# Reading a helix against a bacterial tyrosine phosphatase

The target is a bacterial protein-tyrosine-phosphatase, an enzyme class that removes phosphate from tyrosine residues. The sequence used may be one domain of it.

Target: MYDIHNHVLPQVDDGAKGLRQSIRMLETAIRQGITHVLCTPHANDRSNAQANALFQARMDELTSEVAKSHLPVELGLGSEIMFGVNMLEVLKQPFATLNGKGKYTLIEFPRQTPYDIIANVAKSVVRWGFTPVIAHHERYPLACRSTEQLTELRKIGCILTMDAGSLTGQFGLPMKRQARELLATGHIEVLTSDAHDDDKQNFCLAAARQEASAIVGSAVAEQLVLDAPRRIWNGDPWPEFKSL

The binder is a 64-residue minibinder, a small protein whose second helix faces the target.

Starting binder: SELEERLKSLKRVLKRLKEILKESEERGGRLSKREREKVKSRILYIQFLIFETEREIEEERKKQ

Co-folded model of the target and the binder:
């Protein structure tokens, strides 16, 4: 499996507190059958060349320890960008595109962001030459319930993702129910761990894949954790969305 | 220009939204926490549009 959204990079955000925890998190990922981990530390309007240098330094440290420990996992680097006033300038940074491919950018919003703002920001991102990957779409109550709105986001060019923990119950039963309903619409294209630790918010893709298989079938569940995130990892073209 | 008029309009909307938010945080404010978060989201979006519009004005100026 490919995981394209997590906070395993040590000592850069609210994720891994140090290199030892990063390794424990990756050991969990390996047990889940994850072979590719794209590190996506938080970025915002203040993230500049200094943040890029820090992310790269922590990436080099983690890559060295993975090699030293003989862990069977490949690492990539990107970021999870919070929508903000200066986001166009943040998108110029090397960390702004997933795995440095110049194509996919992982974006999150404040929880209460209305649909029309998400849609219009996504249109701007597409106009600037990127494909917007929307982090944990189930967390936006004003933008995750209308089938018409979900269809329109995909027509704009958005890739809608869901946290694995939402399906497994890491965030409670109300979120699990909402996540299952959203997944059943067929508009979620990628499952991601959003892992922050080696315990309560871990790499839980295998359990999420099982939950997803019961809702959308095993073939679609496999696309969500392998085929689709691999396209993003490689910087490959995304298939054109055709609504029925 | 149309871009400069758009910029002025956006700045006026931003000022009004900031006043609404400030009043809601004072005693006697009637917005819920959820409604205040929606206003904050709208402020961020208007600020983003101002930045984008200023960029477009600069690009048009360079073509002259």
């Amino acid at each position: 499996m490919y995981d394209i959204h997590n906070h395993v990079l040590p000592q850069v955000d609210d994720g891994a507190k140090g290199l030892r925890q990063s390794i424990r998190m990756l050991e969990t990922a390996i047990r889940q059958g994850i072979t590719h981990v794209l590190c996506t530390p938080h970025a915002n309007d203040r993230s500049n060349a200094q943040a890029n240098a820090l992310f790269q330094a922590r990436m080099d440290e983690l890559t060295s320890e993975v090699a030293k420990s003989h862990l069977p996992v490949e690492l990539g680097l990107g970021s999870e960008i919070m929508f903000g006033v200066n986001m166009l300038e943040v998108l110029k940074q090397p960390f702004a595109t997933l795995n440095g491919k110049g194509k996919y950018t992982l974006i999150e919003f404040p929880r209460q962001t209305p649909y029309d703002i998400i849609a219009n920001v996504a249109k701007s991102v597409v106009r600037w030459g990127f494909t917007p990957v929307i982090a944990h779409h189930e967390r936006y109550p004003l933008a995750c319930r209308s089938t018409e709105q979900l269809t329109e986001l995909r027509k704009i060019g958005c890739i809608l993702t869901m946290d694995a923990g939402s399906l497994t119950g890491q965030f409670g039963l109300p979120m699990k129910r909402q996540a299952r309903e959203l997944l059943a619409t067929g508009h979620i294209e990628v499952l991601t761990s959003d892992a922050h630790d080696d315990d309560k918010q871990n790499f839980c893709l295998a359990a999420a894949r099982q939950e997803a298989s019961a809702i959308v079938g095993s073939a679609v569940a496999e696309q969500l954790v392998l085929d689709a995130p691999r396209r993003i990892w490689n910087g490959d073209p995304w298939p054109e969305f055709k609504s029925l | 220009s149309e871009l400069e008029e758009r910029l002025k309009s956006l700045k006026r909307v931003l000022k009004r939204l900031k006043e609404i938010l400030k009043e809601s945080e004072e005693r006697g404010g009637r917005l819920s926490k959820r409604e205040r978060e929606k206003v904050k989201s709208r402020i961020l979006y208007i600020q983003f549009l101002i930045f984008e519009t200023e960029r477009e004005i600069e690009e048009e100026r360079k073509k002259q």

Every structure and every effect described below came from a structure prediction model's view of the interface; none has been tested by experiment.

The target site combined loops (Phe83 to Asn86, Pro110 to Pro114, and Leu142) with helical residues, including Leu88, Asp116, Ile117, Asn120, Val121, Ser124 and Trp128. All the binder's listed contacts came from helix 2. Near its start, Glu37 lay against target Gln112 and Lys38 against Leu142. In the middle, Arg42 formed a salt bridge with Asp116, Leu44 met Phe83, Tyr45 packed on Ile117, Asn120 and Val121, and Phe48 filled a space between Phe83, Val85, Ser124 and Trp128. Further along, Phe51 touched Glu89, Glu52 paired with Arg127, and Arg55 paired with Glu89. Each variant below was built on the template, the best design so far, which at first was the starting binder.

## The middle of helix 2

The first variant carried Arg42Asn, Tyr45Phe and Phe48Glu, all at central positions of the helix. Recognition of the target was predicted to be much poorer, and the template stayed as it was. Arg42 had paired with Asp116, Tyr45 had packed and hydrogen-bonded at Asn120, and Phe48 had sat among Phe83, Val85 and Trp128. The model found no reliable way to dock the new version, so its contacts cannot be read. A likely contributor was the charged Glu48 replacing an aromatic ring in greasy surroundings, though the three changes cannot be separated.

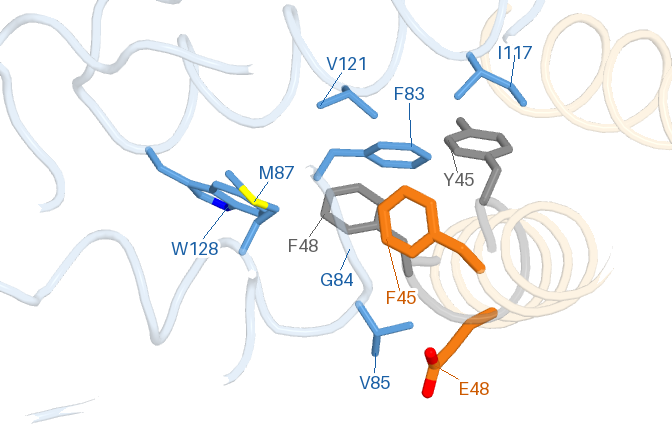
Close-up of Tyr45Phe and Phe48Glu near target Phe83, Val85, Ile117, Val121 and Trp128, with the old side chains gray, the new ones orange and the target's residues blue. These views use one predicted model apiece and draw its polar contacts as dashes; the text goes by what most predictions agree on, which may be fewer bonds.

The next variant combined Lys38Asp, Arg42Leu and Leu44Tyr, spanning the first half of the contact surface. Its computed binding was greatly weakened relative to the template, which was kept. In the template, Lys38 packed on Leu142, Arg42 paired with Asp116 and Leu44 packed on Phe83. Again no trustworthy docked arrangement emerged. Leu42 could not have kept the charge pairing with Asp116, which may have mattered, but the other two changes could also have contributed.

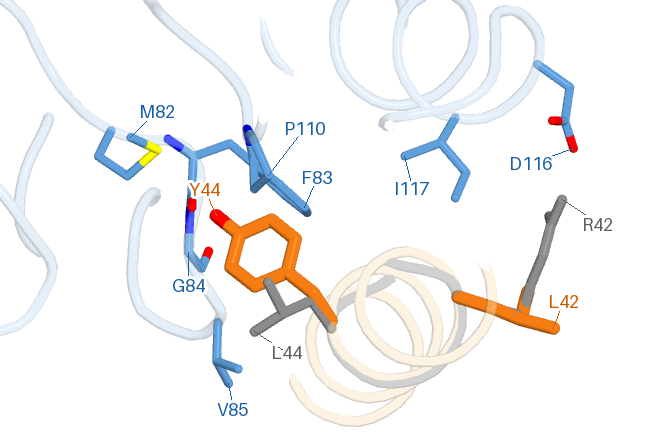
Close-up of Arg42Leu and Leu44Tyr, the variant laid onto the earlier design's pose, with target Phe83, Pro110, Asp116 and Ile117 drawn.

Lys38Arg, Phe48Ala and Glu52Met came together next, the last of these one helical turn beyond Phe48. The set was predicted to weaken binding to the target severely, so the template did not change. Phe48 had touched four target residues, while Glu52 had bonded to Ser124 and paired with Arg127. With no dependable pose, what replaced those contacts is unknown. Alanine is far smaller than phenylalanine and methionine carries no charge, so lost packing and lost pairing are both plausible causes.

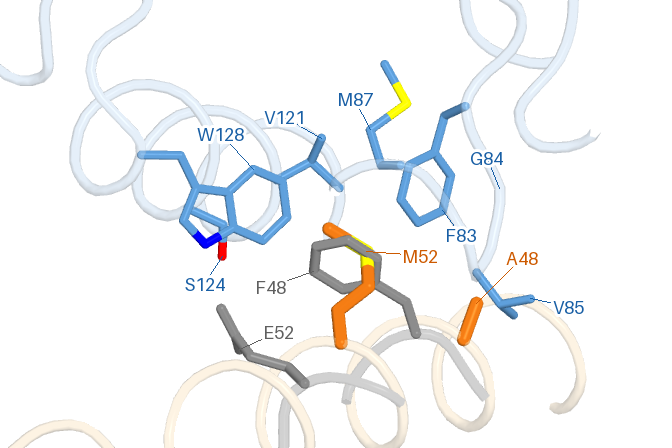
Close-up of Phe48Ala and Glu52Met beside target Phe83, Val85, Ser124 and Trp128.

## Two flanking positions, Glu37 and Phe51

Glu37Asp shortened an acidic side chain near the start of the helix. I'd have called it neutral for predicted binding, and the template was retained. Glu37 packed on target Gln112, and so did Asp37. Keeping the charge while losing a little length probably altered too little to matter.

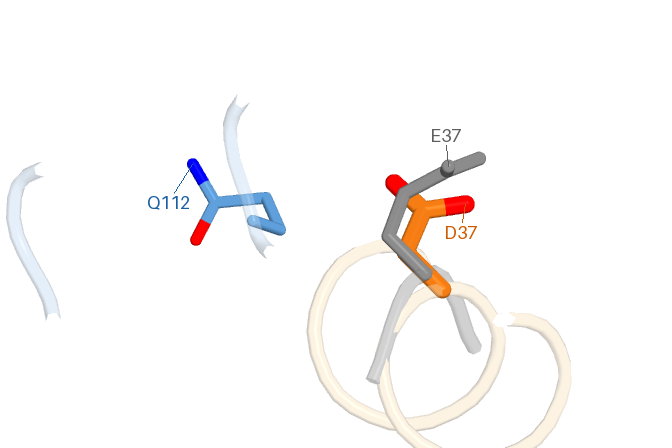
Close-up of Glu37Asp at target Gln112.

Phe51Tyr added a hydroxyl to an aromatic ring further along the helix. Recognition of the target was predicted to be essentially intact, with no gain to carry forward. Phe51 had packed on Glu89; Tyr51 also reached Val85 and Asn86 and hydrogen-bonded to Glu89. These extra contacts did not translate into a better prediction, and the contacts themselves do not say why.

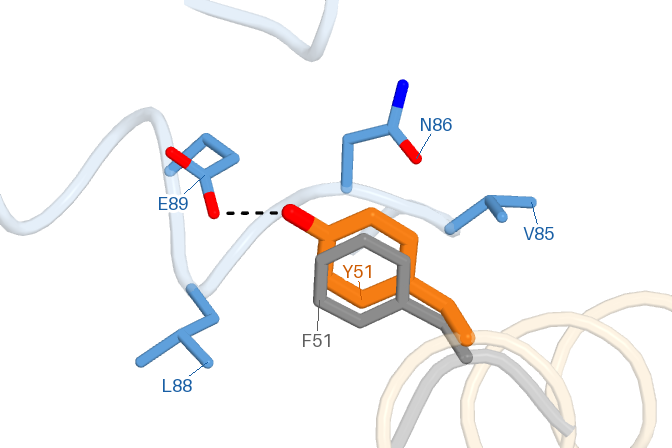
Close-up of Phe51Tyr with target Val85, Asn86, Leu88 and Glu89.

## Arg42 and its neighbors

Arg42Pro was a single change at the position facing Asp116. The modelled binding was far weaker than the template's, and the change was dropped. Arg42 had formed the salt bridge with Asp116 and packed on Ile117; the proline version gave no dependable pose. Proline disrupts helices and has no charge, so it probably cost both the helix's shape and the pairing.

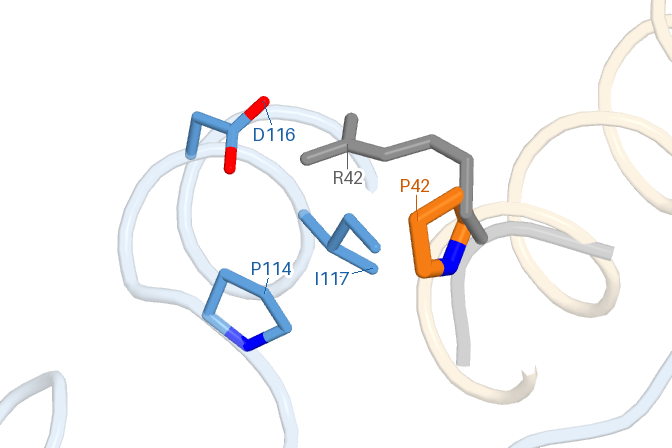
Close-up of Arg42Pro, the variant laid onto the earlier design's pose, with target Pro114, Asp116 and Ile117.

Leu44Phe, Tyr45Asn and Phe51Val altered three side chains that touched the target along the helix. Together they were predicted to weaken binding strongly, leaving the template in place. Leu44 had packed on Phe83, Tyr45 on Ile117, Asn120 and Val121, and Phe51 on Glu89. The model did not settle on a docked position for the variant. Asparagine is small and polar, a poor stand-in for tyrosine's ring, but the result cannot be pinned on that change alone.

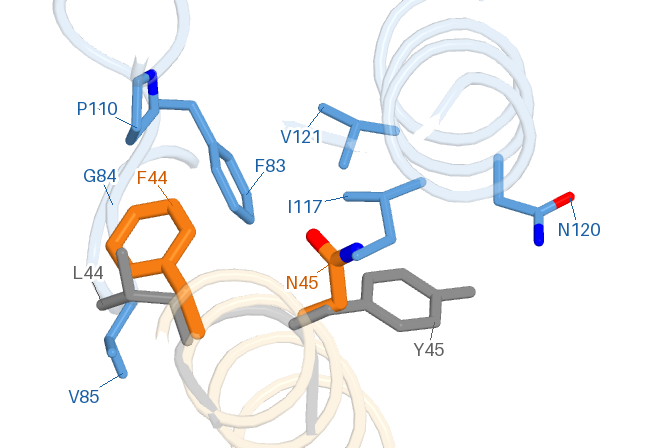
Close-up of Leu44Phe and Tyr45Asn, the variant laid onto the earlier design's pose, with target Phe83, Ile117, Asn120 and Val121.

## The aromatic pair, Tyr45 and Phe48

Tyr45His exchanged one ring for a smaller, more polar one. I'd have called it a loser for predicted binding, and it was not kept. Tyr45 had packed on Ile117, Asn120 and Val121 and hydrogen-bonded to Asn120. His45 made only glancing contact with Pro114 and Ile117, in a different pose. Histidine's smaller, more polar ring may have been a weaker anchor against this partly greasy patch.

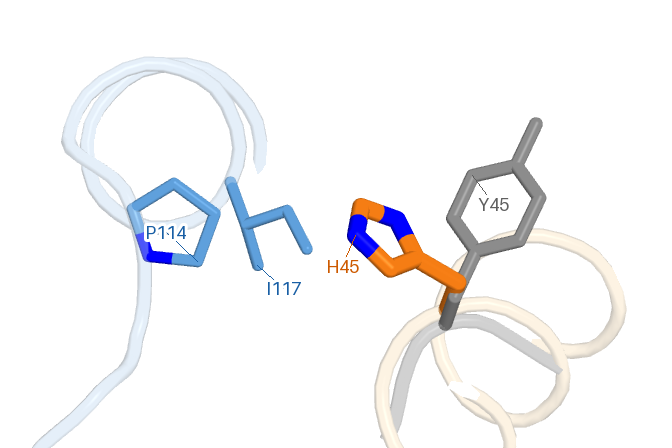
Close-up of Tyr45His, the old binder laid onto the new pose, with target Pro114 and Ile117.

Tyr45Phe returned in new company, with Glu52Asp and Arg55Phe further down the helix. Recognition of the target was predicted to be poorer, so the template stood. Phe45 still packed on Ile117 and Asn120 but lost Val121 and the hydrogen bond. Asp52 kept its links to Ser124 and Arg127 and gained contacts with Leu88 and Trp128, while Phe55 gave up the salt bridge with Glu89 to pack on Trp128. The missing hydroxyl and the missing charge at position 55 are both reasonable suspects.

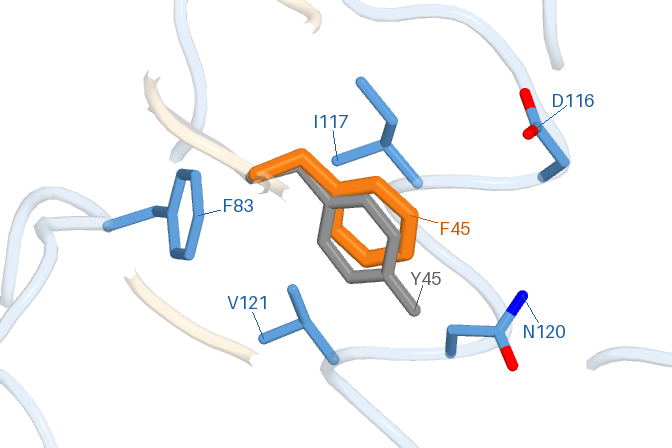
Close-up of Tyr45Phe with target Phe83, Asp116, Ile117, Asn120 and Val121.

Phe48Tyr added only a hydroxyl to the other central ring. Its computed binding was much weaker than the template's, and the phenylalanine stayed. Tyr48 left the Phe83, Val85, Ser124 and Trp128 surroundings and instead packed on Ile117, Asn120 and Val121, with a hydrogen bond to Asn120, as the whole pose changed. The added polarity perhaps suited the original greasy space badly.

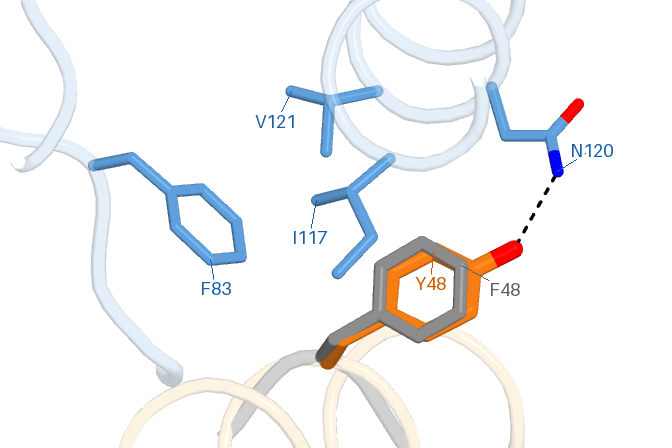
Close-up of Phe48Tyr, the old binder laid onto the new pose, with target Phe83, Ile117, Asn120 and Val121.

## Position 41 and the center of the helix

Ser41Val replaced a small polar residue with a branched greasy one, facing the target's Pro110 to Pro114 loop. It was predicted to strengthen binding to the target by a large margin, and it became part of the new template. Ser41 had only grazed the loop and Ile117, whereas Val41 packed firmly on Pro110 and Thr113. Arg34 also came to rest on Gln112. Valine's extra greasy bulk probably suited this loop better than serine's hydroxyl.

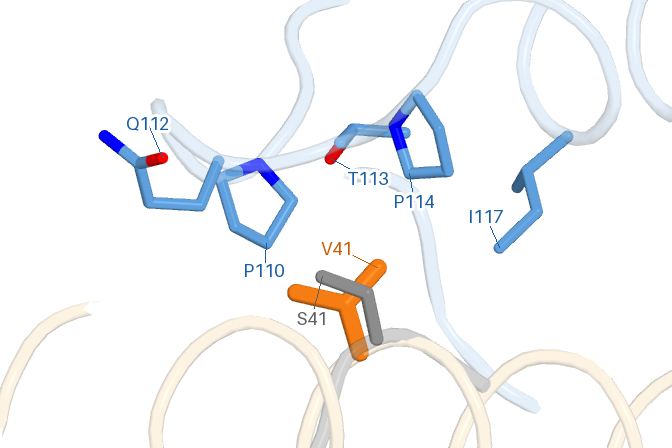
Close-up of Ser41Val with target Pro110, Gln112, Thr113, Pro114 and Ile117.

On this Val41 template, Arg42Thr, Phe48Ile and Phe51Ile were combined. I'd have called the set a clear loser for predicted binding, and Val41 went forward without it. Thr42 had no steady contact with the target, Ile48 moved to Ile117, Asn120 and Val121, and Ile51 took up packing on Phe83, Val85 and Trp128. The pose shifted, and the contacts of Arg34 with Gln112, Lys38 with Leu142 and Val41 with Pro110 were lost. Losing Arg42's charge and two aromatic rings may all have contributed.

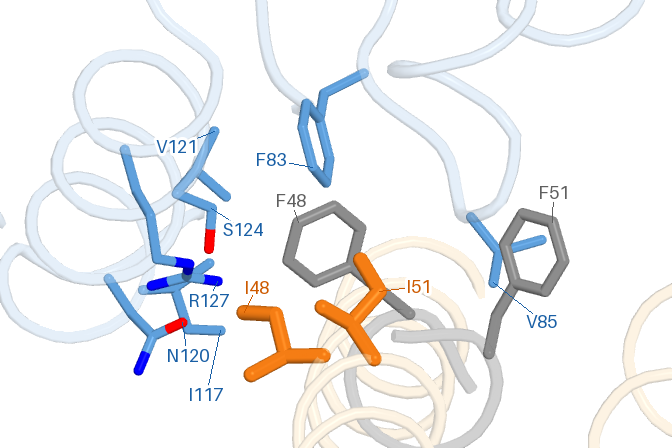
Close-up of Phe48Ile and Phe51Ile with target Phe83, Val85, Ile117, Val121 and Arg127.

Phe48Gly removed the central side chain altogether. Recognition of the target was predicted to be far poorer, and the Val41 template remained. Phe48 had packed on Phe83, Val85, Ser124 and Trp128; without it, no credible pose appeared. Glycine offers no side chain to fill that space and also loosens helices, so either effect could explain the loss.

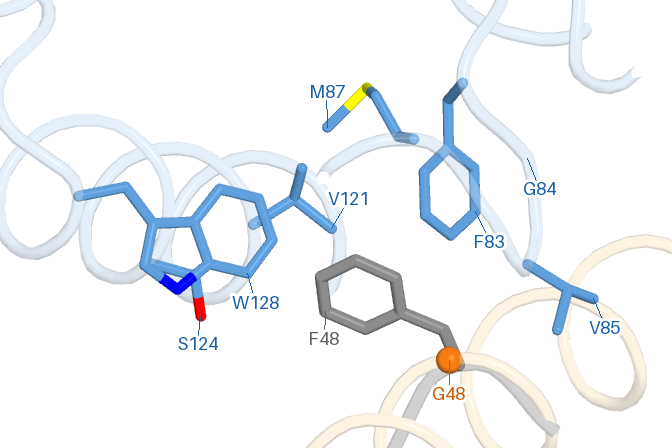
Close-up of Phe48Gly, the variant laid onto the earlier design's pose, with target Phe83, Val85, Ser124 and Trp128.

## The charged edge and the far end

Arg34Asp, Lys38Glu and Glu58Lys reversed three charges, two near the start of the helix and one near its far end. The modelled binding improved relative to the template, and all three changes were carried forward beside Val41. Asp34 still packed on Gln112, and Glu38 kept Leu142 while adding Pro114. Position 58 had no steady contact before or after. Small contacts from Leu44, Tyr45 and Gln47 to Gly84, Phe83 and Val85 disappeared, so the contacts do not clearly explain the gain, nor can it be divided among the changes.

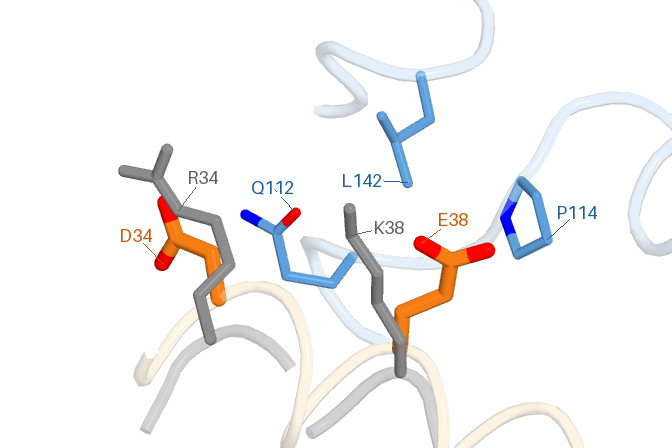
Close-up of Arg34Asp and Lys38Glu with target Gln112, Pro114 and Leu142.

Ile46Gln, Arg55His and Glu56Tyr were then tried on that updated template. The set was predicted to leave binding about as it was, so it was not adopted. Gln46, like Ile46, had no steady contact. His55 stayed on Leu88, as Arg55 had, and Tyr56 gained a hydrogen bond to Trp128. Some packing on Phe83, Val85 and Met87 also appeared elsewhere, yet why these additions brought no predicted benefit is not evident from the contacts.

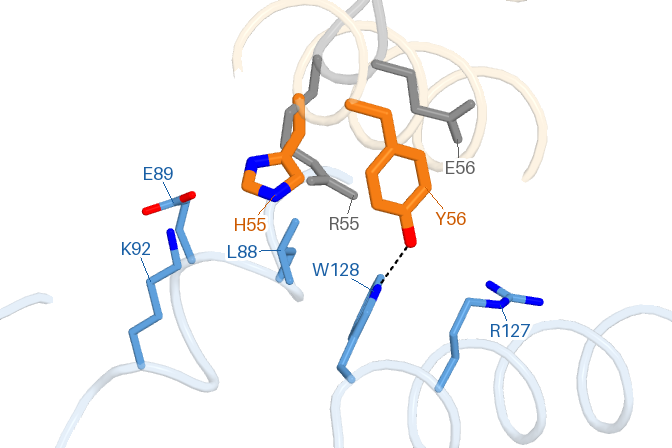
Close-up of Arg55His and Glu56Tyr with target Leu88, Glu89, Lys92, Arg127 and Trp128.

The overall best design therefore carried Ser41Val, Arg34Asp, Lys38Glu and Glu58Lys, and was predicted to bind far better than the starting binder.

Final binder: SELEERLKSLKRVLKRLKEILKESEERGGRLSKDEREEVKVRILYIQFLIFETEREIKEERKKQ

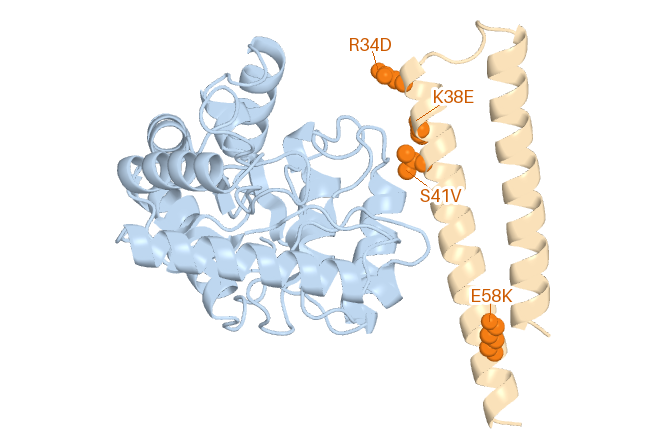
The whole final complex, with the target pale blue, the binder pale orange and the side chains that differ from the start shown as orange spheres.

## What this target wants from a binder

The predictions favor a greasy aromatic core on helix 2. Position 48 wants phenylalanine, against Phe83, Val85 and Trp128: tyrosine and glycine each failed alone, and glutamate, alanine and isoleucine failed in combinations. Position 45 favors tyrosine, which packs on Ile117, Asn120 and Val121 and bonds to Asn120. Histidine did worse alone, while phenylalanine and asparagine were tested only alongside other changes.

Position 41 favors a compact greasy side chain such as valine against Pro110 and Thr113. Position 42 favors arginine, opposite Asp116. Proline there was clearly unfavorable, and asparagine, leucine and threonine appeared only in losing combinations.

Other positions call for more caution. Position 37 tolerated either acid beside Gln112, and position 51 accepted phenylalanine or tyrosine, while valine and isoleucine there came only in losing sets. Leucine at 44 and glutamate at 52 are sensible to keep, though their replacements were never tested alone. Acidic residues at 34 and 38 belonged to a favorable set, but aspartate at 38 had earlier been part of a losing one, so that lesson stays provisional. Above all, the predictions favor avoiding polar or undersized replacements at 48 and anything that breaks the helix at its center.